User: The target is RNA polymerase subunit sigma-70 from Actinomycetes. Where does this 69-residue minibinder sit on it?

Target sequence: MKTNESTDDELLARSVLHPQALGLLYERHAVAVSRFIARRAGHAAAEDLVGDVFVAALEARVRYKPHDSGSALPWLYGISGNVVRSYLRRQRPSAVVDADVGVDWHAVDDRVDARSARDQLRLALASLSPAEREAFLLVAWEGLSAAEAARTLGVDPTVVRTRLTRARQRARTVLSTTPISAV

Starting binder: MRRRRRRIMEELAAADPGDEVWRLLLRVILYLVDKEDEETRTNPPFQRFIRRRKRGFQRRINLVSGVPP

Backbone model:
Amino acid sequence: MKTNESTDDELLARSVLHPQALGLLYERHAVAVSRFIARRAGHAAAEDLVGDVFVAALEARVRYKPHDSGSALPWLYGISGNVVRSYLRRQRPSAVVDADVGVDWHAVDDRVDARSARDQLRLALASLSPAEREAFLLVAWEGLSAAEAARTLGVDPTVVRTRLTRARQRARTVLSTTPISAV
Amino acid sequence: MRRRRRRIMEELAAADPGDEVWRLLLRVILYLVDKEDEETRTNPPFQRFIRRRKRGFQRRINLVSGVPP
């Protein structure tokens, strides 16, 4: 049985009767899932929740539908988003202060020479609606195509492309009066 | 692999040359993604954590698969 040659779609199809196939899915994607969680809820949450994402994937495997890319990462990111939202609701039931930003800036980069760039990116992201910001993060930061991000978000790819266009316009407006600088 | 880096480079190449702010923002993101990838690669406690969580997940897999002892 050749484990490293199978696509994610083939692994998930096999996992219905042979859940052991998800072990390789974990090896492929646990780092990406951990980063996704850390960026949205911090490193401590990533340590607590990466297992929960893969357990949820195990429970949902019979409902998995293949994607044209052959990658399960958009599907795993959908699960990850749900897990993060549930976690944040439990941690801050009455004080949801920066949920609209959707990024834990302490997890991004704390070196001095990156602080100005981080602050300008934070300002740009804060100018976006929650829907625009998540589309932007999935495509620009997580590296998904618009079609893949649409899978994660449960929307049509044209909705993702529209959100990205609006995100570019808002970011341009906000940053045109506060130039991005490298330190 | 560097799929994220490649995607960002492709977006930079496709971006309107006159959209200076968007292109600069993509360069900032590229810088941060590269630092994130470097930190992941050079952070042994993080790598150990990922391996440790796999053991817990493997136990859950074994339970679901109807464990032939």

Expert: The site is mostly helical. Binder helices 1 and 2 lie against the target's C-terminal part, helix 2 also reaches target R35 and R39, and helix 3 covers the N-terminal helices. All structures and outcomes here are computed, with no experimental confirmation.

User: Binder V28, in helix 2, rests against target A117. Is V28T good or bad for binding?

Expert: Neither, by prediction. Threonine is about valine's size and keeps the contact, so a hydroxyl seems tolerated here. The starting design remains the incumbent, the best so far.

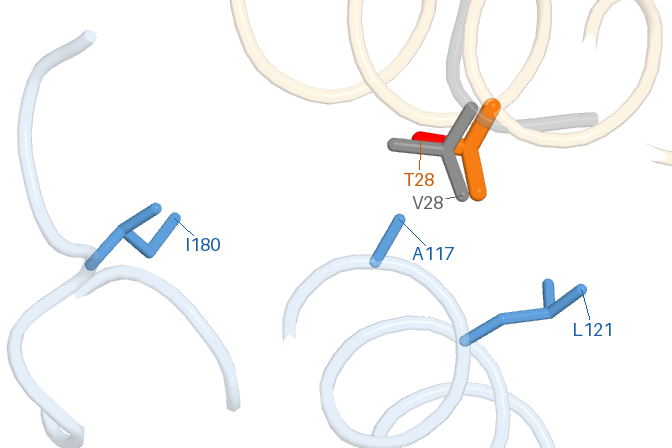
V28T near target A117 and L121, with the old side chain gray, the new one orange and target residues blue. Dashes in these pictures mark polar contacts in a single prediction; the text goes by what most predictions agree on, which may be fewer bonds.

User: Binder R3 pairs with target E148, Y31 hydrogen-bonds to target R111, and E36 and D37 pair with target R39 and R35 respectively. Does R3K/Y31F/E36F/D37L improve complementarity?

Expert: No, predicted binding worsens sharply, and the binder has no reliable placement. Removing two acids and a hydroxyl that face arginines is a plausible cause, though the mutations can't be separated.

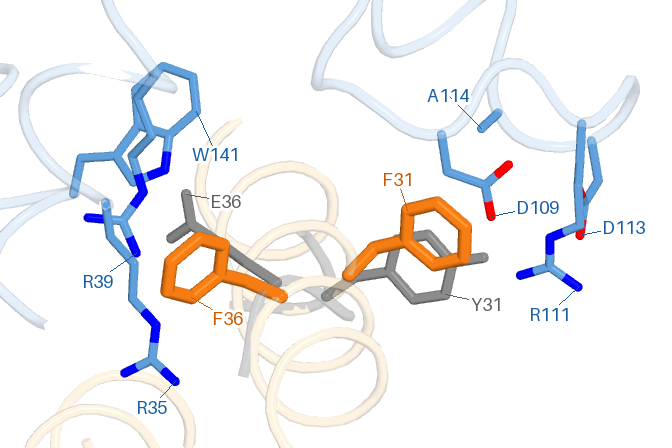
E36F and Y31F near target R35, R39 and R111.

User: Binder R4 touches target W141 to G143, L32 meets target V108 and W141, F46 covers target V31 and S34, and K54 pairs with target E27. Is binding preserved in R4N/L32F/F46D/K54M?

Expert: No, it is predicted to fall. F32 reaches more target residues, but M54 loses the salt bridge and D46 trades ring packing for a negative charge beside target E47. Those costs may outweigh the gain.

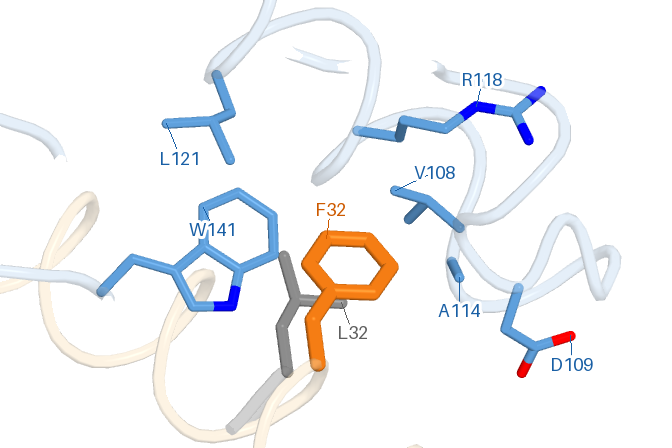
L32F among target V108, A114, R118 and L121.

User: Binder K35, in helix 2, sits near the like charge of target R111. Does K35R tend to improve or spoil binding?

Expert: It seems to do neither in the prediction. Arginine forms a salt bridge with target D109 but remains close to R111, so attraction and repulsion may offset each other. The incumbent stays.

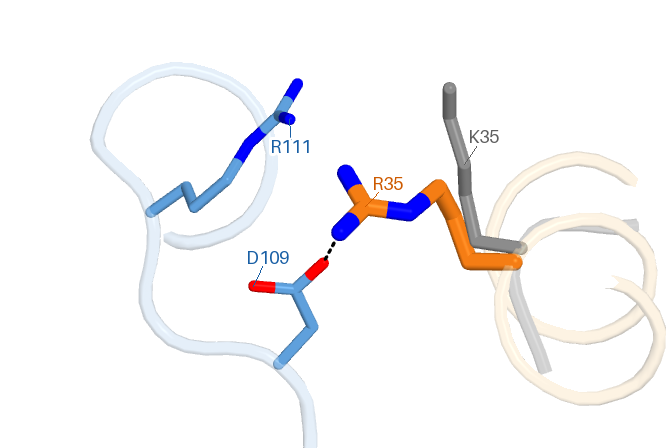
K35R beside target D109 and R111.

User: Besides K35 near target R111 and E36 against target R35 and R39, the binder has F49 on target E47 and V50, and I61 on target P19, Q20 and L22. If built, would K35E/E36D/F49W/I61L beat the incumbent?

Expert: Probably not; it is predicted to fall far short. E35 only grazes target D104, D36 pairs with both arginines, and W49 and L61 broaden their contacts. Some contacts vanish elsewhere, but nothing clearly explains so large a drop.

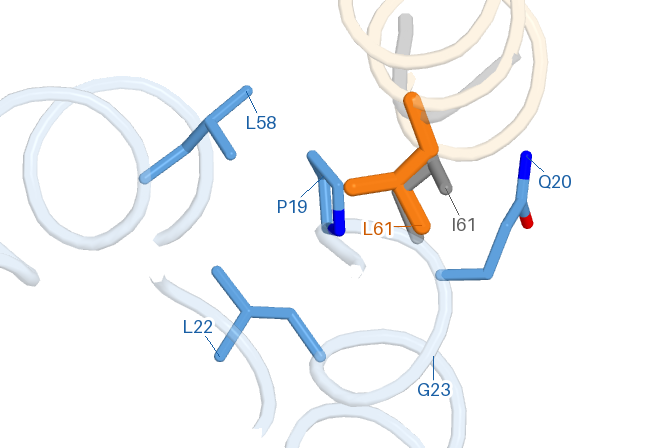
I61L near target P19, Q20, L22 and L58.

User: Binder L24 touches target I180, and T40 hydrogen-bonds to target R35. With K35 and F49 placed as before, is L24F/K35R/T40D/F49I good or bad for binding?

Expert: Good, by prediction, and it becomes the incumbent. F24 lies on target A117 and Q120, D40 forms a salt bridge with target R35, and the binder's R35 hydrogen-bonds to the backbone of target A107. I49 keeps only target E47. The new charge pair and ring packing could both help, but this round can't divide the credit.

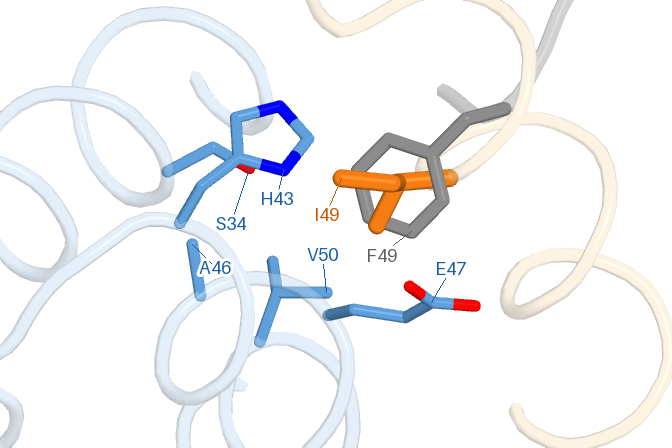
F49I near target E47 and V50.

User: Binder W22, in helix 2, lies against target F136 and R168. Does W22K improve complementarity?

Expert: No, modelled binding becomes much weaker. Lysine loses F136 and puts a positive charge beside R168. Tryptophan probably suits this spot because its broad ring can pack against both an aromatic and an arginine.

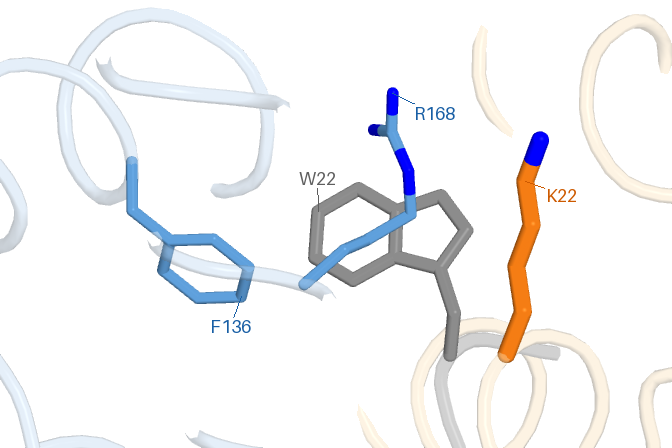
W22K beside target F136 and R168.

User: Binder loop residue P45 grazes target R35 and H43. In helix 3, I49 touches target E47, I50 covers target Y26, A30 and V31, and S65 hydrogen-bonds to target Q20. Is binding preserved in P45M/I49L/I50E/S65L?

Expert: No, the prediction shows it reduced. M45 and E50 make no lasting contact, L49 hardly reaches E47, and L65 lacks the hydrogen bond. A charge at 50, facing a largely nonpolar patch, is one likely contributor.

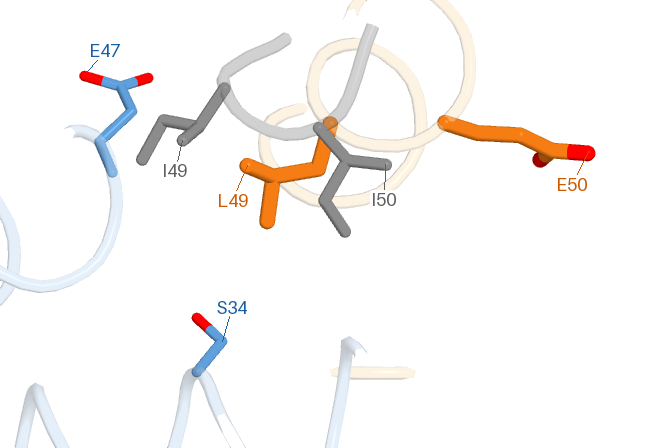
I50E and I49L near target S34 and E47, with the old binder laid onto the new pose.

User: Binder I8 grazes target A140, F24 meets target A117 and Q120, F46 covers target S34, R35, A38 and H43, and R60 pairs with target E59. Does I8Y/F24K/F46Q/R60Y tend to improve or spoil binding?

Expert: It is predicted to spoil it badly, and the binder shifts. Y8 reaches target G143 to S145 and Y60 hydrogen-bonds to E59, but K24 and Q46 only brush the target. Losing two well-seated rings may be the main cost.

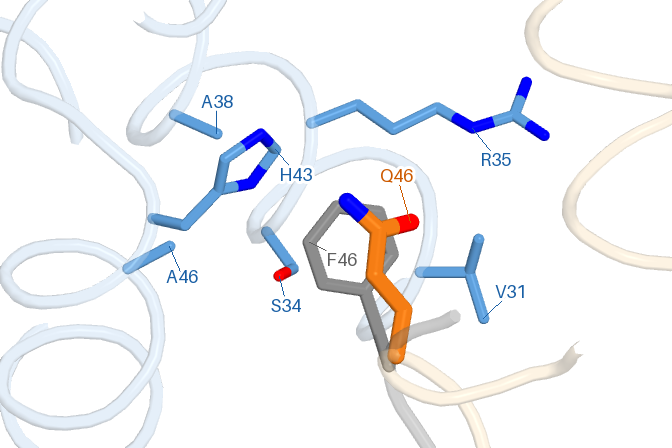
F46Q near target S34, R35, A38 and H43.

User: Binder E39, in helix 2, forms a salt bridge with target R35. Would an E39V variant beat the incumbent?

Expert: Probably not; its computed binding falls short. Valine makes no stable contact, which suggests the charge pair is worth keeping.

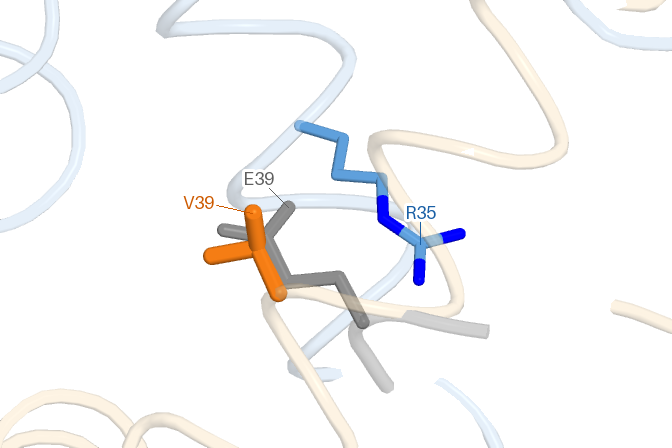
E39V near target R35.

User: Binder D40 pairs with the same arginine. Is the reversion D40T good or bad for binding?

Expert: Bad, according to the prediction. Threonine rests on target V31 instead, and although binder D37 takes up a salt bridge with target R35, binder E36 and F46 lose their packing against it. This single mutation supports a real contribution from D40 in the model.

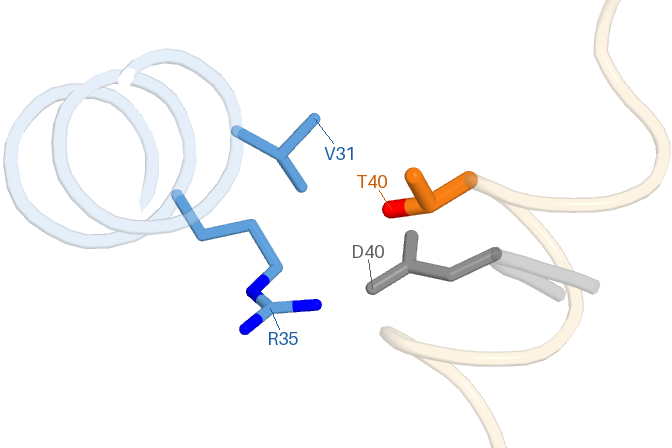
D40T near target V31 and R35.

User: In binder helix 1, R3 pairs with target E148, R7 lies along target G143 to S145, and E11 has no steady partner. In helix 2, I29 contacts target L121, F136 and W141. Does R3Q/R7L/E11M/I29R improve complementarity?

Expert: No, predicted binding drops steeply. Q3, L7 and M11 hold no lasting contacts. R29 hydrogen-bonds to the backbone of target A140 but leaves L121 and F136, and binder W22 and L25 lose packing too. Charging this hydrophobic cluster and detaching part of helix 1 could both matter.

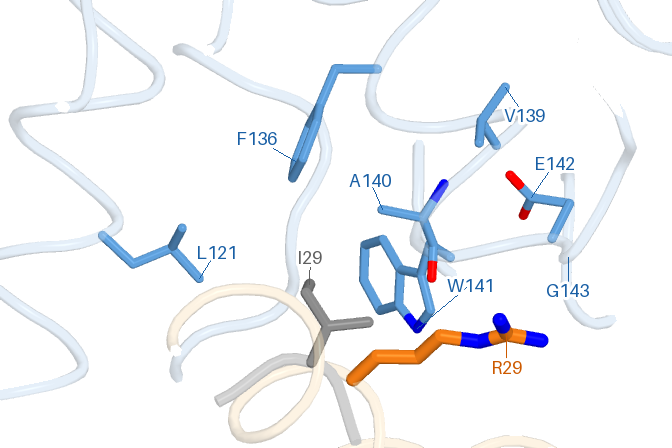
I29R among target L121, F136, A140 and W141.

User: Binder I8, in helix 1, only just reaches target A140. Is binding preserved in I8V?

Expert: Preserved and improved, by prediction, so this is the new incumbent. Valine also just grazes A140. Farther off, binder E36 and P45 gain contacts with target R35, but the local contacts don't explain the improvement.

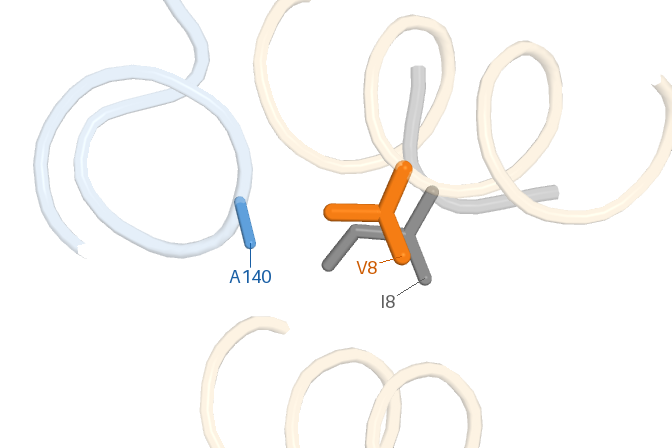
I8V beside target A140.

User: Binder L32 touches target R118 and W141, V33 grazes target A140 and W141, R53 contacts target V50 and the E47 backbone, and R60 pairs with target E59. Does L32F/V33G/R53K/R60M tend to improve or spoil binding?

Expert: It tends to spoil it in the model. F32 adds target A117, but K53 loses the backbone hydrogen bond and M60 the salt bridge. G33 hardly touches W141 and may also destabilize helix 2. No single cause can be picked out.

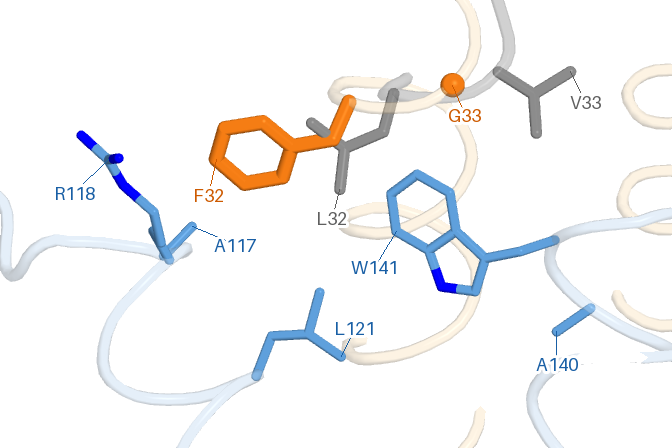
L32F and V33G near target A117, R118 and W141.

User: Binder E11 now rests against target V139. If built, would E11L beat the incumbent?

Expert: Most likely, yes, on the prediction, and it is carried forward. Leucine covers both target V139 and A140. Glutamate's initial salt bridge with target R168 is already gone, so a hydrophobic side chain probably fits these nonpolar neighbors better.

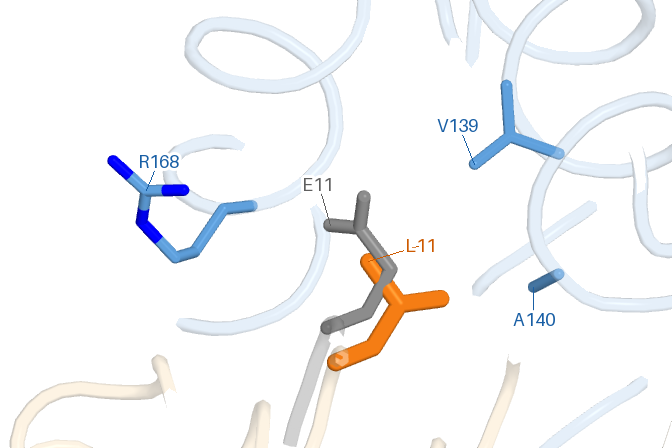
E11L near target V139, A140 and R168.

User: Binder N62, in helix 3, has no consistent target contact. Is N62H good or bad for binding?

Expert: Neither, as computed. Histidine finds no steady partner either, presumably leaving the interface much as it is. The incumbent stays.

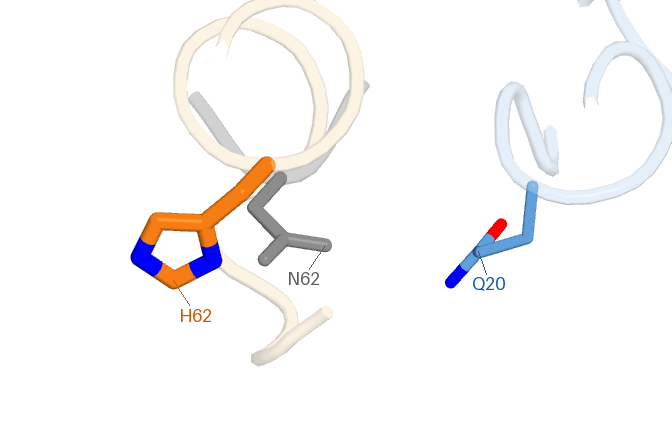
N62H with target Q20.

User: Binder R4 contacts target W141 to G143 near the like charges of target R35 and R39. V21 covers target A171, R172 and L175, P45 grazes target R35 and H43, and I49 touches target E47. Does R4Y/V21N/P45A/I49V improve complementarity?

Expert: No, predicted binding is far worse. Y4 hydrogen-bonds to target Y77 but loses the W141 backbone bond. N21 bonds to the R172 backbone but gives up A171, A45 loses touch, and V49 keeps E47. The new hydrogen bonds apparently fail to make up for the losses.

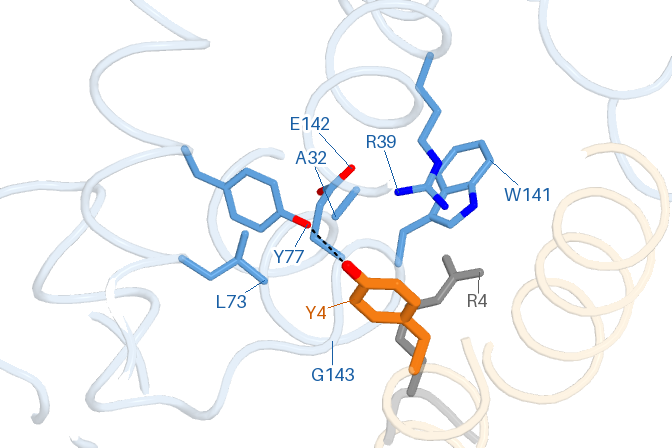
R4Y near target Y77, W141 and E142.

User: Which design is best overall?

Expert: The incumbent carrying I8V/E11L/L24F/K35R/T40D/F49I. It is predicted to bind far better than the start, with a confidently modelled interface.

Final binder: MRRRRRRVMELLAAADPGDEVWRFLLRVILYLVDREDEEDRTNPPFQRIIRRRKRGFQRRINLVSGVPP

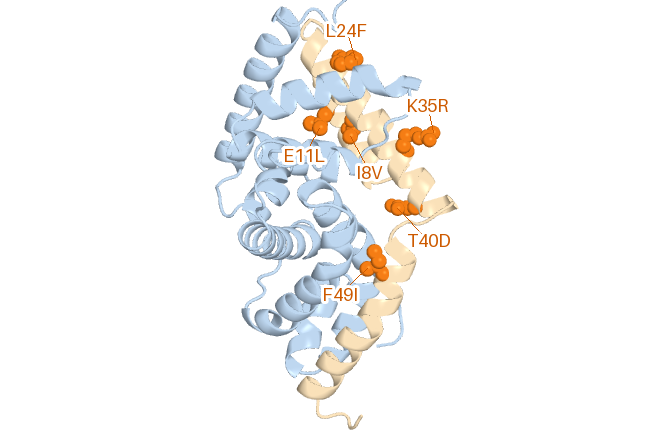
The final complex, with the target pale blue, the binder pale orange and side chains that differ from the start as orange spheres.

User: What does this target want from a binder?

Expert: The predictions favor hydrophobic packing bordered by matched charges. Single mutations give the clearest evidence: binder W22 against target F136 and R168, acids at binder 39 and 40 facing target R35, leucine at 11 on target V139 and A140, and valine over isoleucine at 8.

Other preferences rest on contacts and combined mutations. Binder V21, F24, L25 and I29 cover the target's C-terminal helices, while F46, I50 and I61 supply nonpolar bulk on the N-terminal ones, alongside the never-mutated F57. Around them, binder R3, K54 and R60 pair with target E148, E27 and E59, and binder E36 with target R39.

The predictions disfavor lysine at 22 and removing the acids at 39 or 40. With less certainty, they argue against charged or polar replacements at 21, 24, 29, 46 and 50, and against assuming that extra contacts alone will improve predicted binding.